Tuning a nanobody against an SRPBCC domain-containing protein

Target, an SRPBCC domain-containing protein from a Rhodothermaceae bacterium: MFGIYHDVVLDIAPAKVFTAFSTETGLNSWWTDRCKADRRIGGTYEFYFDPDYHWSAEVIELTESKQITWIFTQADRDWTGTKLSFNLIHSDGKLLLRMEHTGWKARNHHFRHSSYWWAQYLRKLKESLVTTPE

Starting nanobody: QVQLQESGGGLVQPGGSLRLSCSASGSTSHIDIMGWYRQALGKQRELVANIGLFGSTNYIDSVKGRFTISRDNAKNMVYLQMNSLKPEDTAVYFCNAILILFPVEGAIFDYWGQGTQVTVSS

Structure prediction before any mutation:
Amino acid sequence: MFGIYHDVVLDIAPAKVFTAFSTETGLNSWWTDRCKADRRIGGTYEFYFDPDYHWSAEVIELTESKQITWIFTQADRDWTGTKLSFNLIHSDGKLLLRMEHTGWKARNHHFRHSSYWWAQYLRKLKESLVTTPE
Amino acid sequence: QVQLQESGGGLVQPGGSLRLSCSASGSTSHIDIMGWYRQALGKQRELVANIGLFGSTNYIDSVKGRFTISRDNAKNMVYLQMNSLKPEDTAVYFCNAILILFPVEGAIFDYWGQGTQVTVSS
């Protein structure tokens, strides 16, 4: 099993960062075109990517303003069964956003593509936090 | 689905200025690169300038120092400030957007506006 790992250093309040990757409005600001979020352990997130892509994941870990983990239940053959987590870690007066996308069966083209674009989309997330009111 | 609408074209004297605007609407959250192309009569469409999501710019040599591309991601707008215009800048100018639809493998989309005429004549 393989994983994609990224750390992003932030100078933003943890609650604001957590809102950006855990809520419908937050996810729509940097990643999804539409999102339905049932934000509880066992809840389902529905991720929509236009024109016609609809992926689903179940929340398996959740700690407010600290971390969320999903397992993808309906995606494509590569993403289905993978786990995505965002963790907020305090270190030396700074906030670290740690992204992990684990459970990949192969380091295929889609894995390598996702590794690159995760980095780009995490930068979009960081930029969105400058423009999003608390 | 992204729709692009240009504005700001027109007739101008040599040495004059114009500012082109392009508004993106629809599924805009995945737009990666926006840019301007131009097509003069009897010629192929050519890149003029583009700008990445994080502000990196690229210009063809013939417009460097005269044209400035800029982007407002919050408004989904791209602009081309054209100064010191020359007759050879006469063309239809097209707005372009390139989308990368992460997480979908191989989903790259290329969208074009209808174009706006820029005419530079003495």

The site combines target helices bearing W31, H110, W117, Y121 and K124, strands bearing D33, F49, Y53 and W55, and loops bearing D50 and W79. The binder's CDR3 lies among the aromatic residues, CDR1 reaches D33, D50 and Y121, and CDR2 rests near K124. Numbering runs sequentially along each chain, without an antibody scheme. All structures and binding effects here are computed from models rather than measured.

Step 1. Binding is evaluated for F54→P/V104→L, which is predicted to hurt it. In the starting design, binder F54 lies against target R123, K124 and E127, and binder V104 against target Y53. Proline removes a broad ring and constrains CDR2, while leucine reshapes a CDR3 contact. The variant has no reliable pose, so neither explanation can be checked.

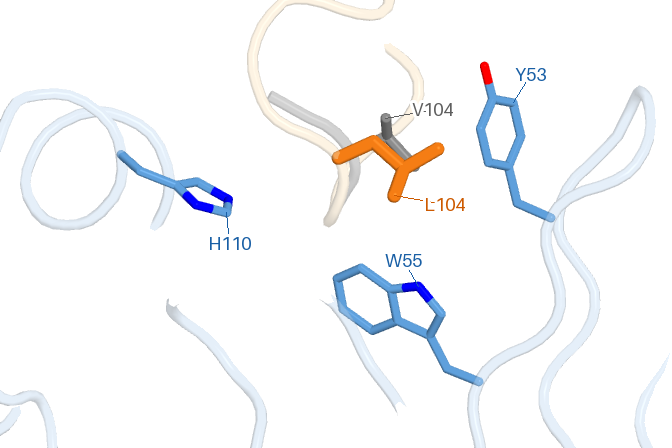
V104→L near target Y53, W55 and H110, with the old side chain gray, the new one orange and target residues blue. Dashes in these pictures mark polar contacts in a single prediction; a bond that most other predictions lack is treated as absent in the text.

Step 2. For S27→G/L101→W, the predicted verdict is strongly destabilizing for binding. Binder S27 hydrogen-bonds to target D50, which glycine's lack of a side chain would prevent. Binder L101 fits against target F49 and Y53, where tryptophan may be too large. The model again cannot place the variant with confidence, and the starting design remains the current lead.

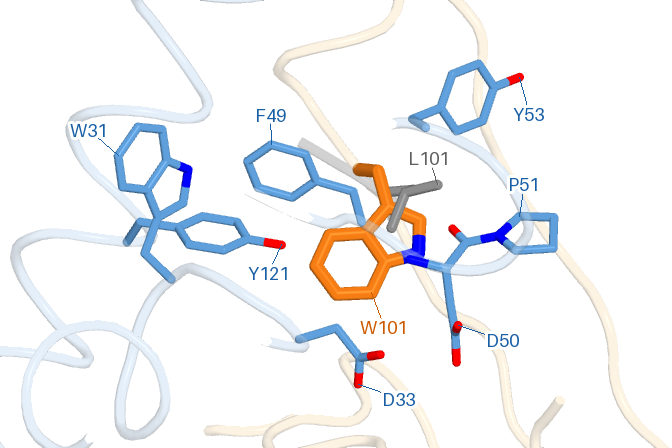
L101→W with target F49, Y53 and their neighbors.

Step 3. One would expect S29→K/P103→V to bind more tightly than the current lead. Binder S29 offers only a backbone hydrogen bond to target K124. Lysine keeps it, adds a salt bridge to target D33, and hydrogen-bonds to the backbone of target N28 and T32. In CDR3, valine inherits proline's place among target W31, F49, W55 and W79, while the backbone bond to target H110 passes to binder F102. Lysine's reach is a plausible source of the gain, though the mutations are not tested separately. Both are carried forward.

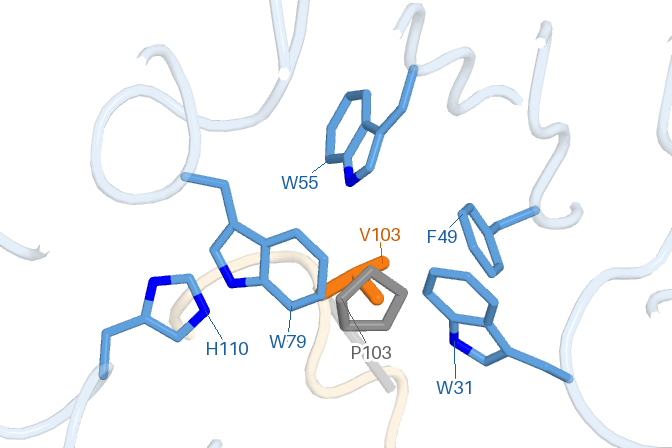
P103→V among target W31, F49, W55, W79 and H110.

Step 4. Evaluating K29→R/F102→L predicts much weaker binding. Arginine reproduces lysine's polar contacts. Leucine still touches target W79, S114, W117, W118 and Y121, but loses the backbone bond that binder F102 makes to target H110. A smaller, nonaromatic side chain may fill this pocket less well, although arginine could share the blame.

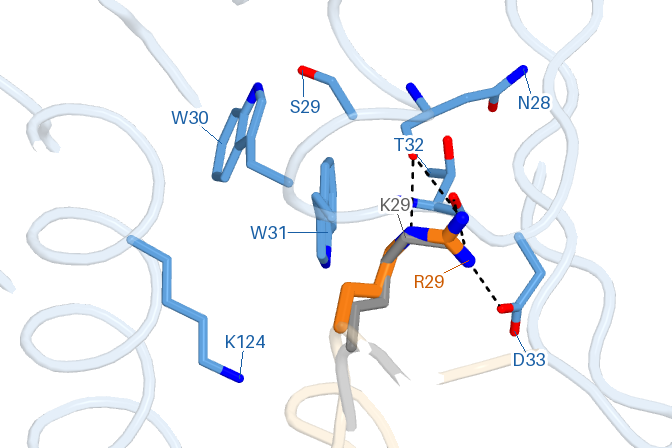
K29→R beside target N28, T32, D33 and K124.

Step 5. The mutations S27→D/V104→I are predicted to destabilize the complex. Aspartate at binder position 27 replaces a hydrogen bond to target D50 with a close approach of negative charges. Isoleucine contacts target Y53 and W55 just as valine does. Repulsion is therefore the likelier explanation.

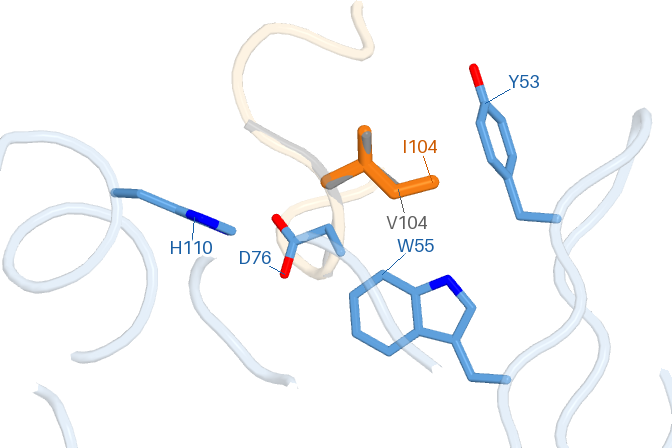
V104→I beside target Y53 and W55.

Step 6. The V103→Y/F109→W variant is expected to bind far more weakly than the current lead. Tyrosine keeps target W31, F49 and W79 but loses W55, and binder L101 loses contact with target F49. Binder position 109 only grazes target P51 and Y53 with either ring. This suggests that tyrosine is too bulky for the space valine occupies.

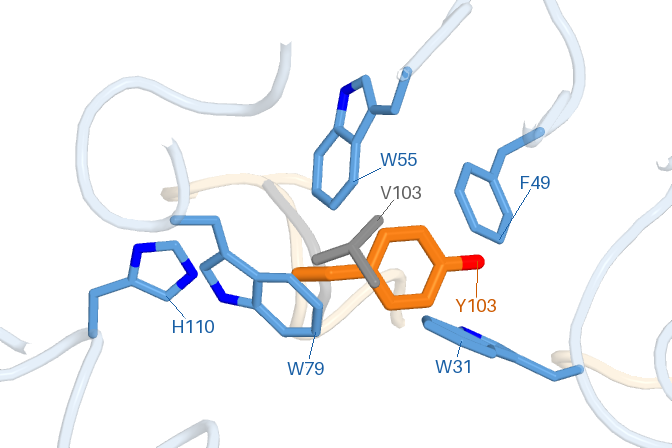
V103→Y among target W31, F49, W55 and W79.

Step 7. When K29→Y is evaluated alone, predicted binding falls sharply. Tyrosine retains the backbone bond to target K124 and rests on target S29, but gives up the bonds to target N28 and T32 and the salt bridge to D33. A rigid, neutral ring seems a poor substitute for a flexible amine among these oxygen atoms.

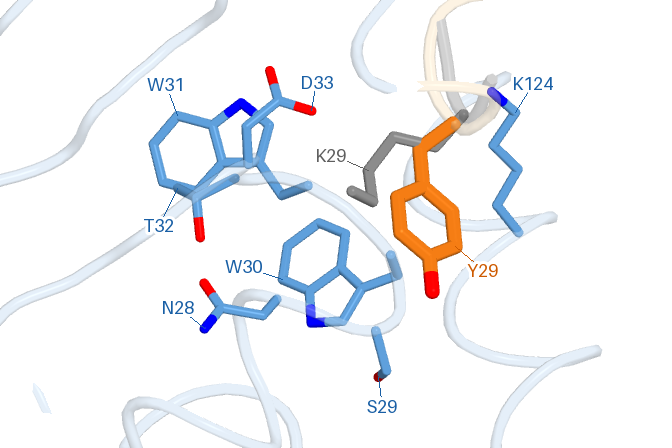
K29→Y near target N28, S29, T32 and D33.

Step 8. For D32→S/E105→M, the model's verdict is a large loss of binding. Binder D32 touches target W117, and binder E105 hydrogen-bonds to target H109 and the backbone of H110. Methionine is poorly equipped to replace those bonds, but no trustworthy pose emerges to show which mutation matters.

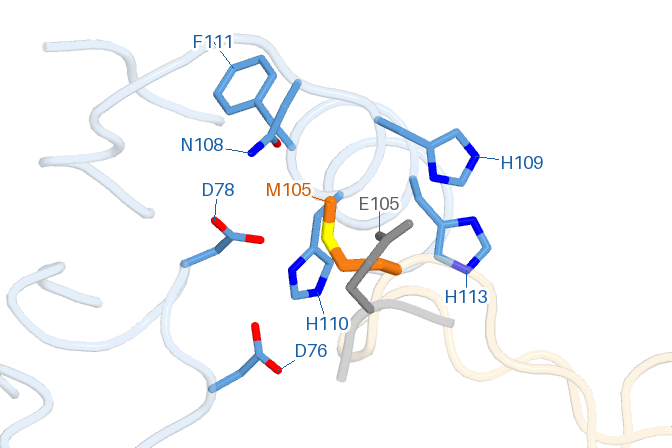
E105→M near target H109 and H110, with the variant laid onto the earlier design's pose.

Step 9. One would expect L53→I/F102→W to bind about as tightly as the current lead. Isoleucine gives CDR2 a contact with target K124. Tryptophan keeps the pocket contacts of binder F102 and its backbone bond to target H110, while binder K29 loses its bonds to target T32 and D33. The pocket appears to accept a larger aromatic, though gains and losses may cancel. Neither mutation is kept.

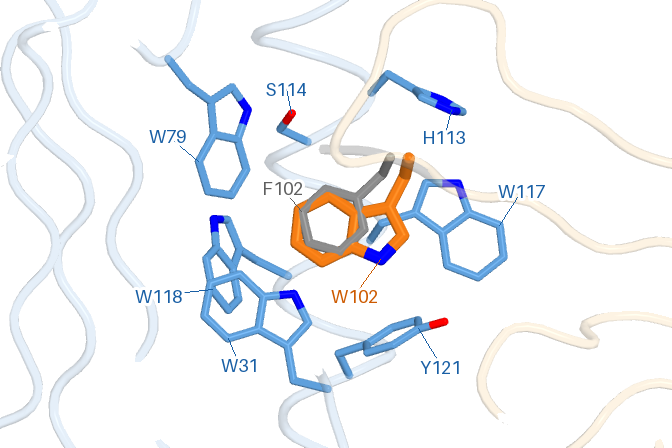
F102→W among target W79, S114, W117, W118 and Y121.

Step 10. Evaluation of D32→W predicts improved binding. Where aspartate touches only target W117, tryptophan spreads across target W117, Q120, Y121 and K124 and hydrogen-bonds to Y121. Binder I100 also regains a backbone bond to target Y121. The broad indole probably suits this helical face, and the gain comes even though binder K29 loses its salt bridge and its bond to target T32. This variant becomes the current lead.

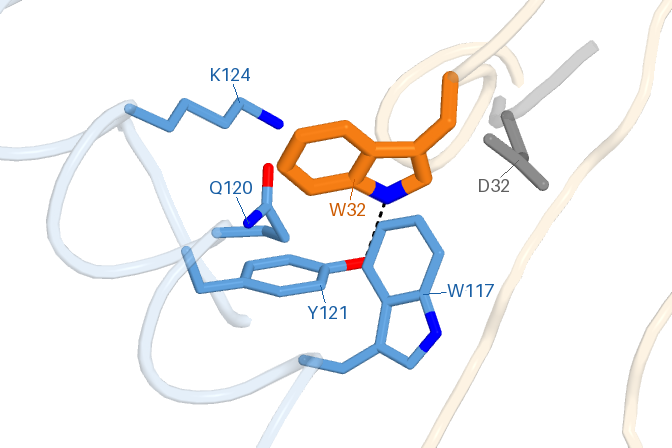
D32→W against target W117, Q120, Y121 and K124.

Step 11. The pair I100→D/F102→L is predicted to be strongly destabilizing. Aspartate adds a hydrogen bond to target W117, but puts a charge on an aromatic surface where isoleucine lay, probably at a cost in shedding water. Leucine again loses the backbone bond to target H110. Both variants with binder L102 fare badly in the model, though each carries another mutation.

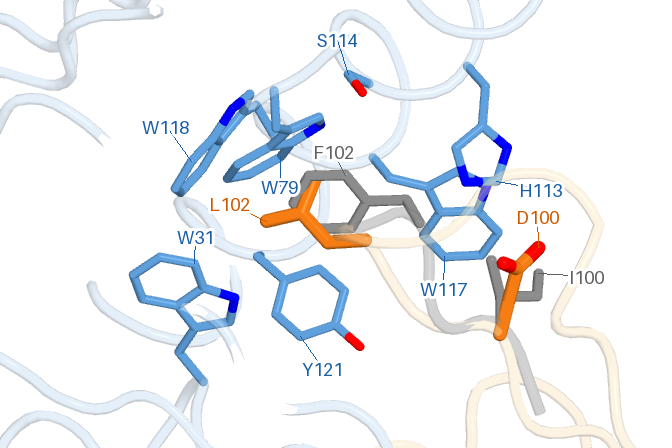
F102→L and I100→D near target W79, W117, W118 and Y121.

Step 12. Compared with the current lead, W32→N/V103→F should bind much more weakly, according to the model. Asparagine shrinks the contact at binder position 32 to target W117 alone, and binder F54 loses its contacts with target K124 and E127. Phenylalanine touches the same rings as valine, so any crowding is not evident from its contacts. Losing the indole plausibly explains at least part of the drop.

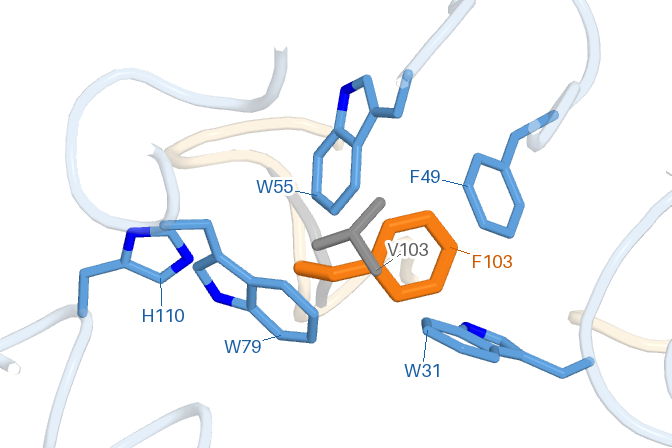
V103→F among target W31, F49, W55 and W79.

Step 13. Binding is evaluated for H30→L/V103→I, which is predicted to hurt it badly. Binder H30 hydrogen-bonds to target D33, Y121 and the backbone of W31. Leucine's side chain can do none of this and instead lies along the target helix from W117 to K124, while neighboring CDR1 contacts rearrange. Isoleucine loses target W31 but gains a backbone bond to H110. The loss of histidine's polar network is a likely cause, though it is not isolated.

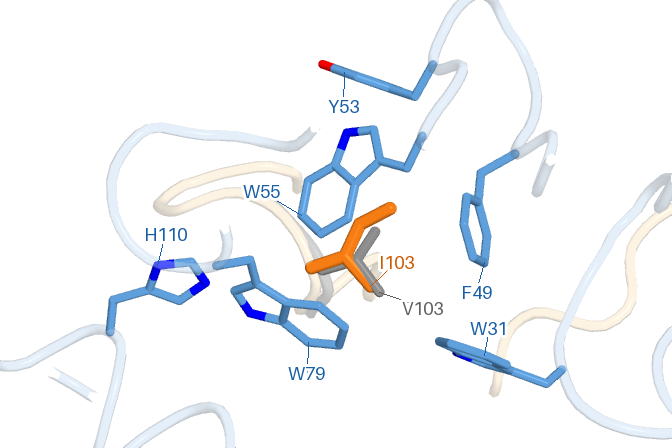
V103→I near target W31, F49, W55, W79 and H110.

Step 14. For S27→Y/L99→K, the predicted verdict is stabilizing. Tyrosine trades serine's hydrogen bond to target D50 for a ring lying against D50 and P51. Binder L99 has no consistent target contact, whereas lysine reaches the backbone of target D50 and brings positive charge to this acidic loop. Either or both may supply the gain, and both pass into the current lead.

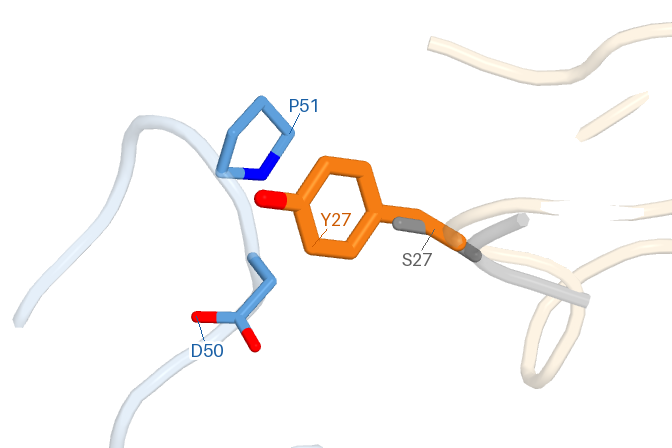
S27→Y beside target D50 and P51.

Step 15. In this background, one would expect K29→Y to bind far more weakly. Tyrosine keeps only the backbone bond to target K124, losing lysine's bonds to target N28 and T32, and binder H30 loses its bond to target D33. A new salt bridge from binder K99 to target D33 does not compensate. Since K29 has no salt bridge in the current lead, its value may lie more in bonding to the target backbone and positioning CDR1.

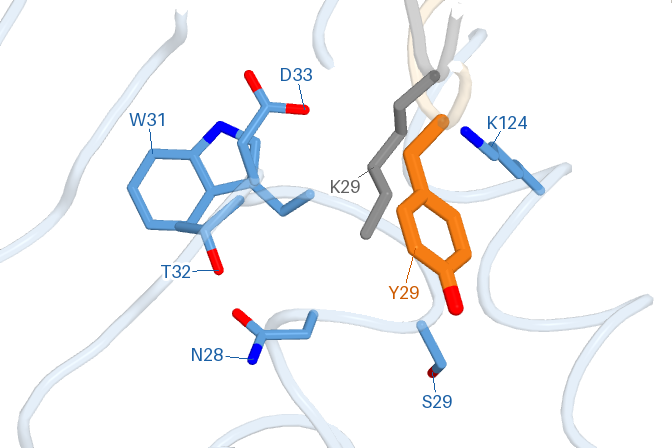
K29→Y near target N28, T32, D33 and K124.

Step 16. Evaluating W32→R predicts a large loss of binding. Arginine still touches target W117 and Y121, but loses the contact with Q120 and the hydrogen bond to Y121, and brings its positive charge close to target K124. Reduced coverage and repulsion together offer a reasonable explanation.

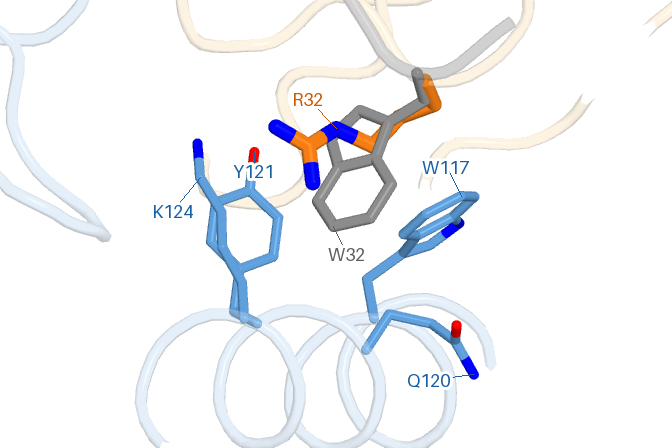
W32→R near target W117, Q120, Y121 and K124.

The best design is the lead from step 14, carrying S27→Y/S29→K/D32→W/L99→K/P103→V. It has a confidently modelled interface and is predicted to bind far better than the starting nanobody.

Final nanobody: QVQLQESGGGLVQPGGSLRLSCSASGYTKHIWIMGWYRQALGKQRELVANIGLFGSTNYIDSVKGRFTISRDNAKNMVYLQMNSLKPEDTAVYFCNAIKILFVVEGAIFDYWGQGTQVTVSS

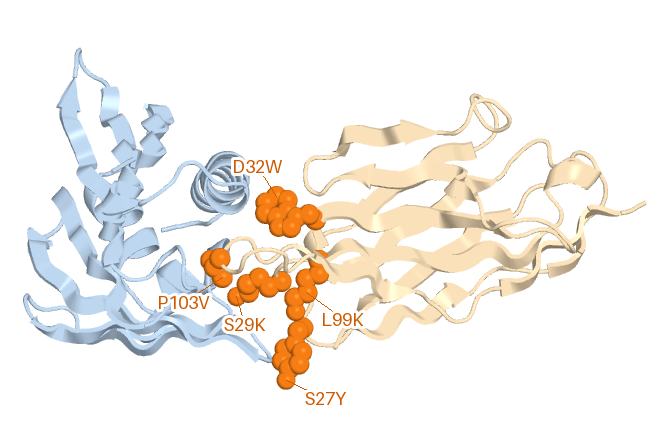
The whole final complex, with the target pale blue, the binder pale orange and side chains that differ from the start as orange spheres.

Against this target, the predictions favor a hydrophobic CDR3 core: an aromatic at binder position 102, a compact valine at 103, and aliphatic residues at 100, 101 and 104. In CDR1 they favor tryptophan at 32 to cover the target's W117 to K124 helix, and lysine at 29 to reach the target backbone around N28 and T32. These last two preferences are the firmest, because single mutations test them. Binder Y27 and K99 together suit the target's D50 loop, and the best design retains binder H30 and E105 for hydrogen bonding and F54 for packing.

The predictions argue against tyrosine at binder position 29 and arginine at 32, beside target K124. With less certainty, since the evidence comes from paired mutations, they also disfavor negative charge at 27 or 100, leucine at 30 or 102, and side chains larger than valine at 103.